The binder covers a mostly helical surface of a histidine kinase, where exposed aromatic and small nonpolar side chains lie beside asparagines and charged residues.

Target sequence: MSDAPLERRELLHQLRNRLNVMGFALYALRSDSSKPMETLRSAHQSATALLNQLGEQERAAERGQDAPTDAASRDTVGN

Starting antibody Fv: VH: EVQLVQSGAEVKKPGSSVKVSCKASGGTLSNYLVSWVRQAPGQGLEWMGGILPIYGIANYAQKFQGRVTITADESTSTAYMELSSLRSEDTAVYYCARDGTPPLYLDIWGQGTLVTVSS VL: NFMLTQPHSVSESPGKTVTISCTRSSGSIGDNSVYWYQQRPGSAPTTVIYRNSERPSGVPDRFSGSIDSSSNSASLTISGLKTEDEADYYCQSRDDSRYQAVFGGGTKLTVL

Here is the predicted structure of the unmutated complex.
Amino acid sequence: MSDAPLERRELLHQLRNRLNVMGFALYALRSDSSKPMETLRSAHQSATALLNQLGEQERAAERGQDAPTDAASRDTVGN
Amino acid sequence: EVQLVQSGAEVKKPGSSVKVSCKASGGTLSNYLVSWVRQAPGQGLEWMGGILPIYGIANYAQKFQGRVTITADESTSTAYMELSSLRSEDTAVYYCARDGTPPLYLDIWGQGTLVTVSS
Amino acid sequence: NFMLTQPHSVSESPGKTVTISCTRSSGSIGDNSVYWYQQRPGSAPTTVIYRNSERPSGVPDRFSGSIDSSSNSASLTISGLKTEDEADYYCQSRDDSRYQAVFGGGTKLTVL
Repeated sequence: MSDAPLERRELLHQLRNRLNVMGFALYALRSDSSKPMETLRSAHQSATALLNQLGEQERAAERGQDAPTDAASRDTVGN
Repeated sequence: EVQLVQSGAEVKKPGSSVKVSCKASGGTLSNYLVSWVRQAPGQGLEWMGGILPIYGIANYAQKFQGRVTITADESTSTAYMELSSLRSEDTAVYYCARDGTPPLYLDIWGQGTLVTVSS
Repeated sequence: NFMLTQPHSVSESPGKTVTISCTRSSGSIGDNSVYWYQQRPGSAPTTVIYRNSERPSGVPDRFSGSIDSSSNSASLTISGLKTEDEADYYCQSRDDSRYQAVFGGGTKLTVL
């Protein structure tokens, strides 16, 4: 069975790619101020924000897994 | 293995236009953003614009808006950049590049096309 | 709109370490947003770092990238310098509001 964190990381990259393609296209159509286009821009912004939140949750989980052992009292010397 | 092969060097007179081609071999451009980047002699890299070939949707840097047209022919896996009203300061090497992941990460570069504008 | 500022040139001796900075003028430099390209004379650029700190296959591990949010900058670090590292180096980021690529001005690395 493959590594679930690696599969999730790849899915997040693919989702980000799809949203970036949408953003590129929406910017090319920026002069279209119709209600449907503004709705699409708003939905794209919301989806991007959710993706950014998921990406931050993934990085935070990885930092917790990679944290050094807590001989942290020794590490307070402060480099 | 994907390669981007560009058309050959060109010498142009001021006021004319140039159209540079960029053909993918060993792969496709269809689902990728294709960018055009230029580099004047001794100068840095400058993004000119890009296209989504499947949709024919292009965006351009402000500096080139109105003078550059970027198009693609999906059936031949070829992108094109046309620059009009050429001036001597348009003398540069022109590169095409195909995006990796994410878009606007310029993963695969063509070999470059020298365009010389002289009277 | 933002600019990416790099030093015009840096130099260092073989075997030593050099760091090339890339400072973003406005907006956050952010995670997964900076790419580094190497360009040797007469050649097209090639990627040495993507998504701030990742190396493409075939790029030696002596190339590393980092982000410093407090200075709003990225850095390319090359350790164990070799004469073959002599090249121009460009940072690049994306303008998320316009979906356009923005390059730094480039840095000429000389290996003395």

Binder residues carry H: for the heavy chain or L: for the light, and target residues have no prefix. Numbering is sequential along each chain. All structures and mutation effects here are computed predictions, not measurements.

## Trial 1: L:Ser97

Q: In CDR-L3, L:Ser97 only grazes Tyr27. What does mutating serine 97 to isoleucine do?

A: The variant is predicted to bind better and becomes the working design. Isoleucine also only grazes Tyr27, so the contacts do not explain the gain.

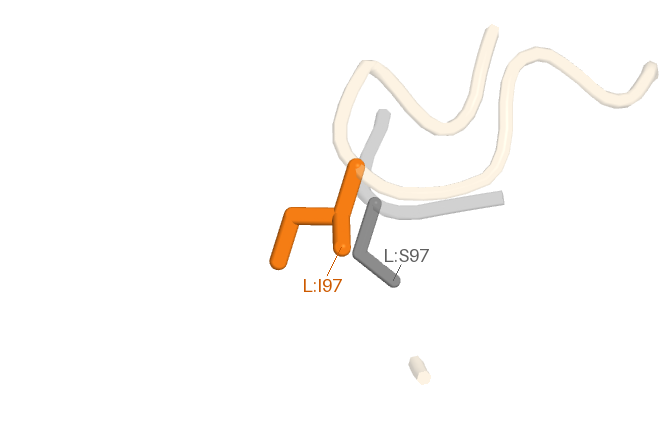
L: serine 97 (gray) to isoleucine (orange), with no target residue, otherwise blue, near enough to draw. Throughout, dashed lines are the polar contacts of just the one model drawn; only those that persist from model to model count as bonds in the text.

## Trial 2: H:Pro103

Q: H:Pro103 in CDR-H3 brushes Asn17. How does proline 103 to leucine fare?

A: Predicted binding improves, and the mutation is kept. Leucine rests against Asn20, Val21 and Phe24, and its backbone hydrogen-bonds to Asn17. Replacing proline frees a backbone NH and extends the side chain's reach, and both may help.

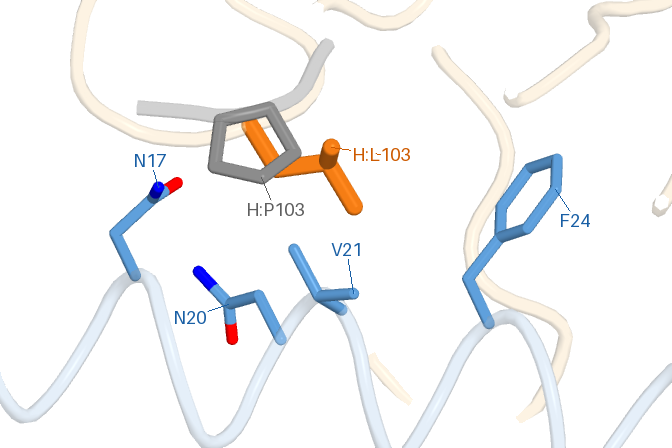
H: proline 103 to leucine, with Asn17, Asn20, Val21 and Phe24.

## Trial 3: L:Ile97

Q: L:Ile97 lies at the edge of Tyr27. What follows from isoleucine 97 to threonine?

A: Predicted binding is about the same, so isoleucine stays. Threonine grazes Tyr27 too, and H:Asn59 gains contact with that residue. Isoleucine and threonine both branch at the beta carbon, unlike serine, so shape may matter here.

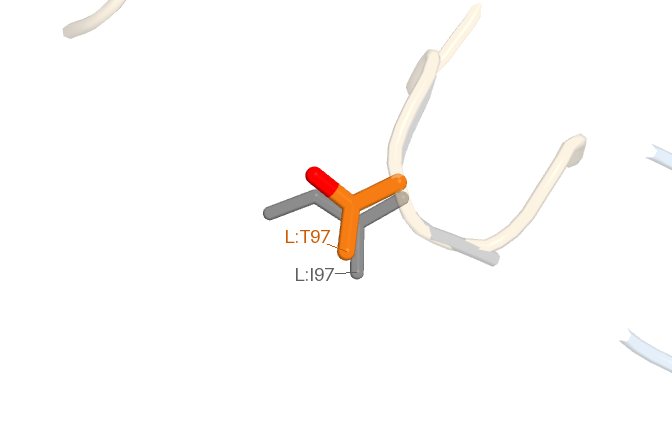
L: isoleucine 97 to threonine, with no target residue near enough to draw.

## Trial 4: L:Tyr99

Q: L:Tyr99 in CDR-L3 lies against Asn20, Gly23 and Phe24. What happens with tyrosine 99 to leucine?

A: The variant is predicted to bind far worse and is dropped. It cannot be placed reliably on the target. Glycine leaves an open patch on a helix, which a broad ring probably covers better than a branched leucine.

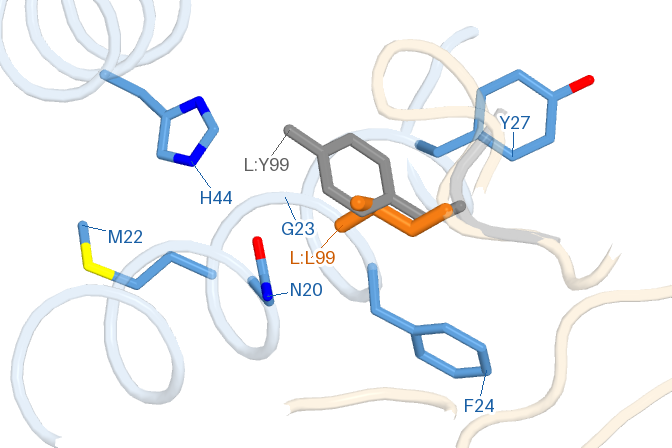
L: tyrosine 99 to leucine, overlaid on the earlier pose, with target residues including Asn20, Gly23 and Phe24.

## Trial 5: H:Asn59

Q: H:Asn59 in CDR-H2 sits against Phe24 and Ala28 and hydrogen-bonds to their backbones. What does asparagine 59 to tyrosine do?

A: Predicted binding is far worse, and asparagine stays. No dependable arrangement of the complex emerges. The bulky ring probably cannot fit where the small amide bonds to the target's backbone.

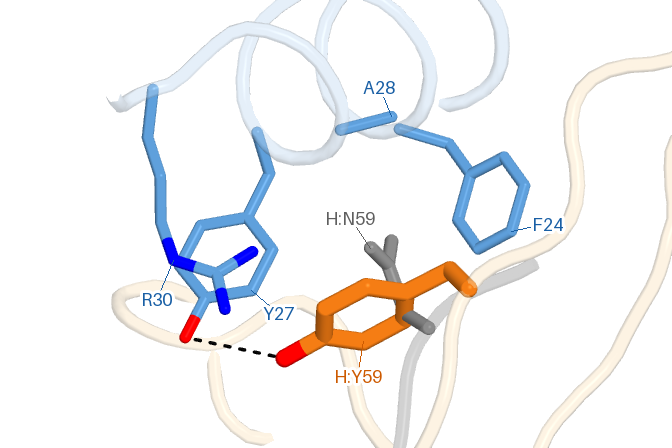
H: asparagine 59 to tyrosine, with Phe24, Tyr27, Ala28 and Arg30.

## Trial 6: L:Glu54

Q: L:Glu54 in CDR-L2 forms a salt bridge with Arg9. How does glutamate 54 to asparagine compare?

A: It is predicted to bind about as well and is not adopted. Asparagine has no lasting target contact, the binder shifts, and L:Arg94 gains a hydrogen bond to Asn20. The salt bridge may contribute little, or the rearrangement may offset its loss.

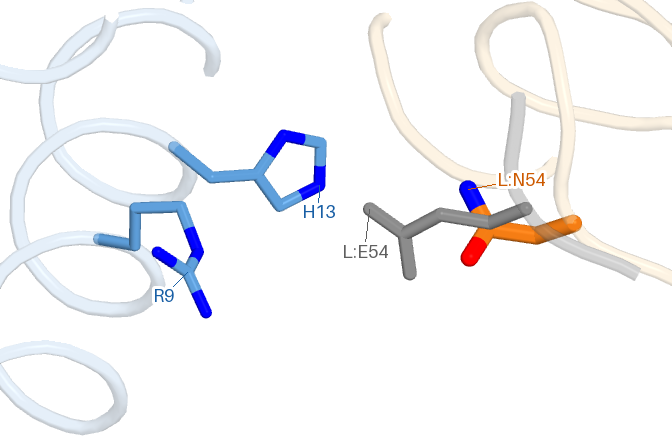
L: glutamate 54 to asparagine, with Arg9 and His13.

## Trial 7: H:Pro102

Q: H:Pro102 in CDR-H3 lightly contacts Asn17 and Asn20. What comes of proline 102 to aspartate?

A: This variant is predicted to bind better and becomes the working design. Aspartate merely brushes Asn17, so direct contacts give no explanation. A freer backbone, or a negative charge near the helix bearing Arg16, might contribute.

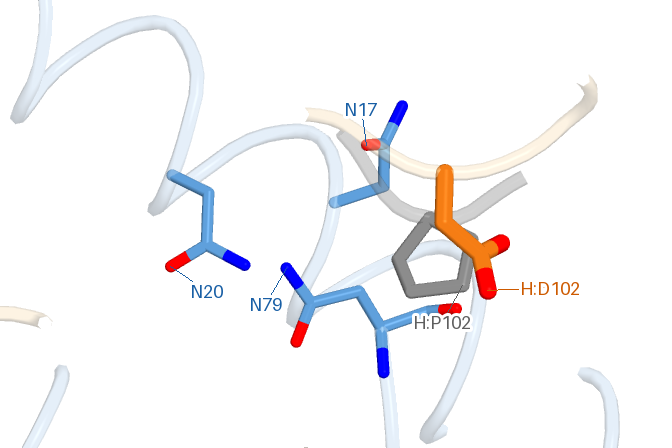
H: proline 102 to aspartate, with Asn17, Asn20 and Asn79.

## Trial 8: H:Thr101

Q: H:Thr101 in CDR-H3 just reaches Asn17. What does threonine 101 to glutamine change?

A: Predicted binding holds level, and threonine stays. The longer glutamine skims Glu10 as well as Asn17, apparently too lightly to matter.

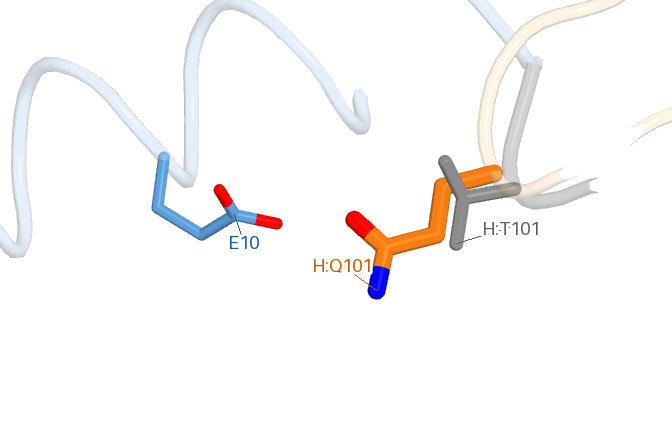
H: threonine 101 to glutamine, with Glu10.

## Trial 9: L:Arg51

Q: L:Arg51 in CDR-L2 forms a salt bridge with Glu10 and leans on His13. What happens with arginine 51 to histidine?

A: The two are predicted to bind similarly, so arginine remains. Histidine keeps the His13 contact without the salt bridge, suggesting that this charge pair is dispensable.

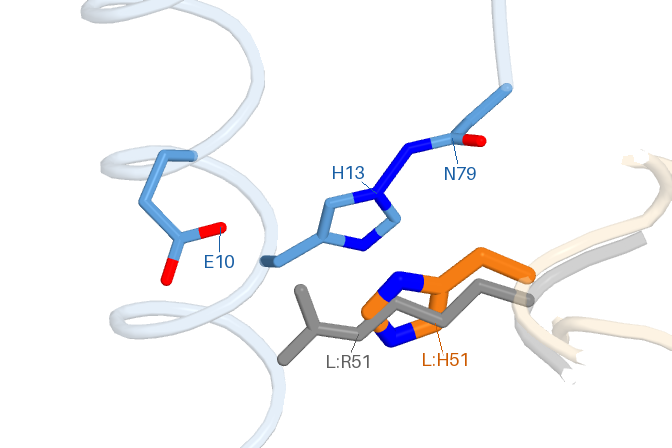
L: arginine 51 to histidine, with Glu10, His13 and Asn79.

## Trial 10: L:Gly30

Q: The backbone of L:Gly30 in CDR-L1 hydrogen-bonds to Arg59. How does glycine 30 to phenylalanine fare?

A: Predicted binding hardly moves, and glycine stays. Phenylalanine lies against Arg59, while its backbone bonds instead to Asn79 at the target's C-terminus. This may be a roughly even trade.

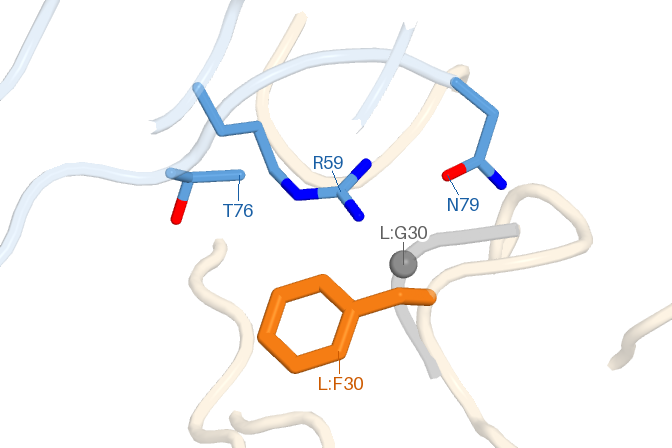
L: glycine 30 to phenylalanine, with Arg59, Thr76 and Asn79.

## Trial 11: H:Leu103

Q: H:Leu103 covers Asn20, Val21 and Phe24, with a backbone hydrogen bond to Asn17. What follows from leucine 103 to histidine?

A: The variant is predicted to bind about equally well, and leucine remains. Histidine preserves these contacts, while H:Thr101 and H:Asp102 gain hydrogen bonds to Asn17. Sufficient bulk and a free backbone NH seem more important than a strictly nonpolar side chain.

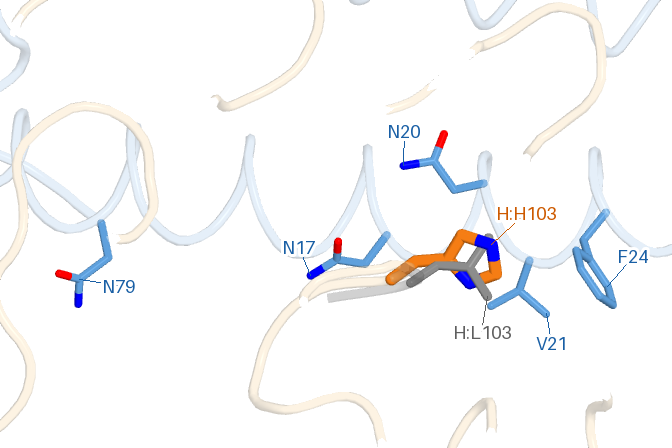
H: leucine 103 to histidine, with Asn17, Asn20, Val21 and Phe24.

## Trial 12: H:Asp102

Q: H:Asp102 makes only glancing contact with Asn17. What does aspartate 102 to tyrosine do?

A: Predicted binding becomes far worse, so aspartate stays. Tyrosine presses against Asn17, the binder shifts, and H:Leu103 loses its Asn17 hydrogen bond and Phe24 contact. The large ring probably makes its own contact at its neighbor's expense.

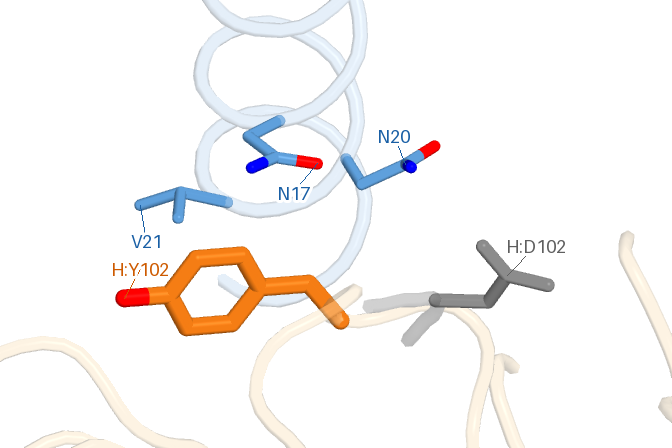
H: aspartate 102 to tyrosine, with the old binder overlaid on the new pose beside Asn17, Asn20 and Val21.

## Trial 13: H:Ile51

Q: H:Ile51 in CDR-H2 scarcely reaches Phe24. What comes of isoleucine 51 to tryptophan?

A: Predicted binding is essentially unchanged, and isoleucine is retained. Tryptophan finds no consistent target contact, so its extra bulk probably lies away from the interface.

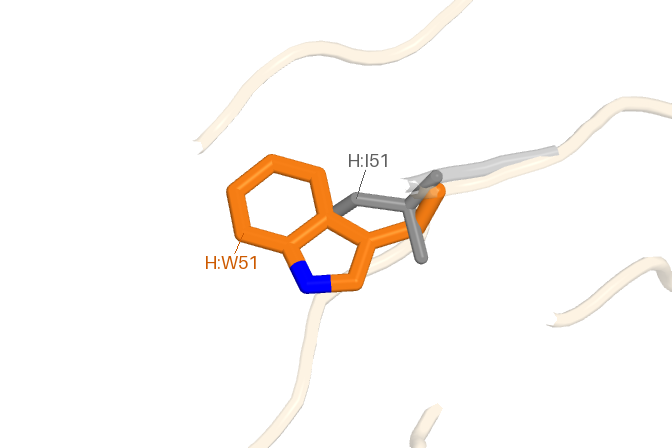
H: isoleucine 51 to tryptophan, with no target residue near enough to draw.

## Trial 14: H:Asp102

Q: H:Asp102 still just brushes Asn17. How does aspartate 102 to asparagine compare?

A: The variant is predicted to bind far worse and is set aside. Asparagine contacts Val21, and its backbone hydrogen-bonds to Asn20. New hydrogen bonds also join H:Thr101 to Asn17 and L:Arg94 to Asn20. However, H:Leu103 trades Val21, Phe24 and its Asn17 bond for contact with Arg16.

Asparagine is about the size of aspartate, so bulk alone cannot explain the losses at this position. Aspartate's charge may help keep the loop, and the neighboring leucine, in place.

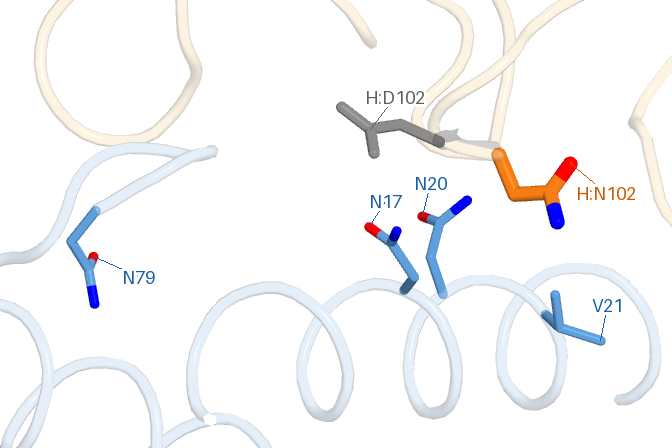
H: aspartate 102 to asparagine, with Asn17, Asn20, Val21 and Asn79.

## Trial 15: L:Arg98

Q: L:Arg98 in CDR-L3 rests on Tyr27. What happens with arginine 98 to leucine?

A: Predicted binding is comparable, so arginine stays. Leucine rests on Tyr27 too, suggesting that this contact depends on the side chain's carbon atoms more than its charge.

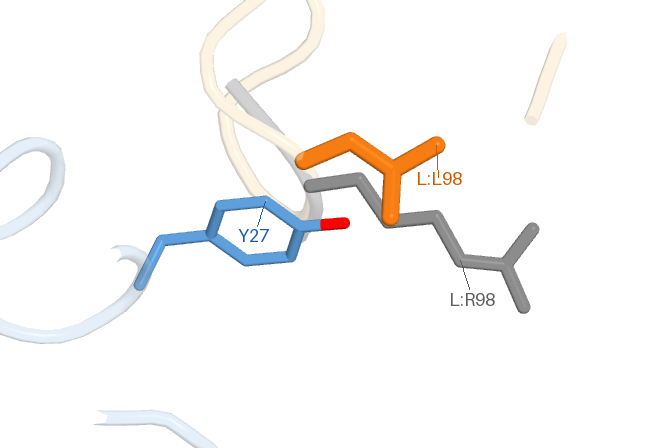
L: arginine 98 to leucine, with Tyr27.

## Trial 16: L:Arg94

Q: L:Arg94 in CDR-L3 lies against Asn20 and Asn79. What does arginine 94 to threonine do?

A: The variant is predicted to bind better, and the mutation is kept. Threonine only skims Asn20, but L:Asn32 now hydrogen-bonds to that residue, L:Asp96 forms a salt bridge with Arg16, and the H:Thr101 backbone bonds to Asn17. Removing a long, positive side chain probably lets these neighbors engage the target.

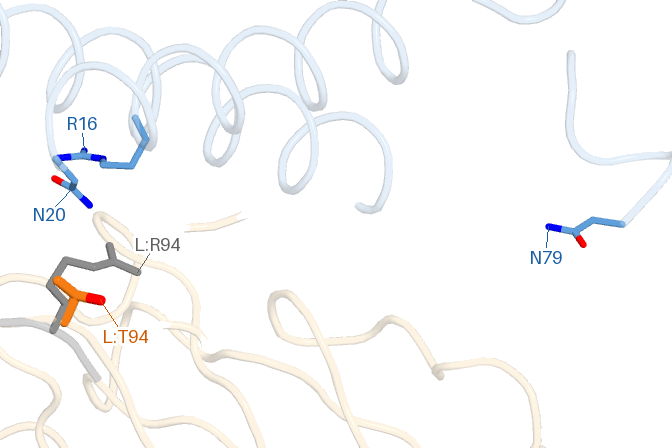
L: arginine 94 to threonine, with Arg16, Asn20 and Asn79.

## The resulting design

The best design combines L: serine 97 to isoleucine, H: proline 103 to leucine, H: proline 102 to aspartate and L: arginine 94 to threonine. It is predicted to bind far better than the start, and its interface is modeled with confidence.

Final sequence: VH: EVQLVQSGAEVKKPGSSVKVSCKASGGTLSNYLVSWVRQAPGQGLEWMGGILPIYGIANYAQKFQGRVTITADESTSTAYMELSSLRSEDTAVYYCARDGTDLLYLDIWGQGTLVTVSS VL: NFMLTQPHSVSESPGKTVTISCTRSSGSIGDNSVYWYQQRPGSAPTTVIYRNSERPSGVPDRFSGSIDSSSNSASLTISGLKTEDEADYYCQSTDDIRYQAVFGGGTKLTVL

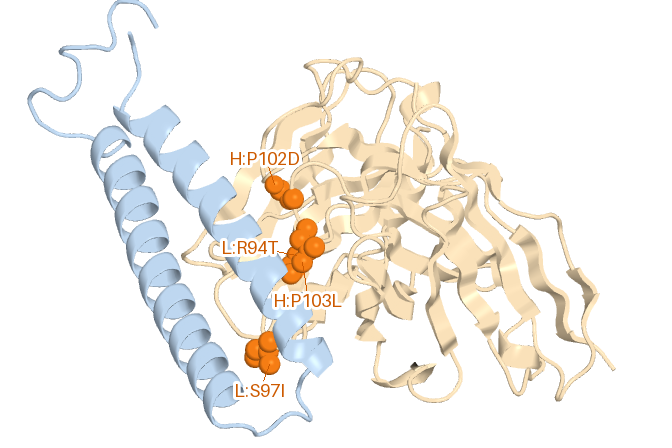
The final complex, with the target pale blue, the binder pale orange and the mutated side chains as orange spheres.

## What this target wants

The predictions favor close coverage of the helix from Asn17 to Ala28. The main supports appear to be an aromatic ring at L:99 over Gly23 and Phe24, a small amide at H:59 bonding to the target's backbone, and leucine or histidine at H:103 against Asn20, Val21 and Phe24. H:Leu33, H:Leu52 and H:Ile57 add nonpolar contact with Phe24, though no trial tests them.

Around this core, the predictions prefer aspartate at H:102, the compact threonine over arginine at L:94, and a beta-branched residue at L:97. The outlying salt bridges to Arg9 and Glu10 each seem dispensable, and extra bulk at L:30 or H:51 brings no predicted gain. The changes to avoid are leucine at L:99, tyrosine at H:59, and tyrosine or asparagine at H:102, where new contacts come with the loss of H:Leu103's hold on Asn17 and Phe24.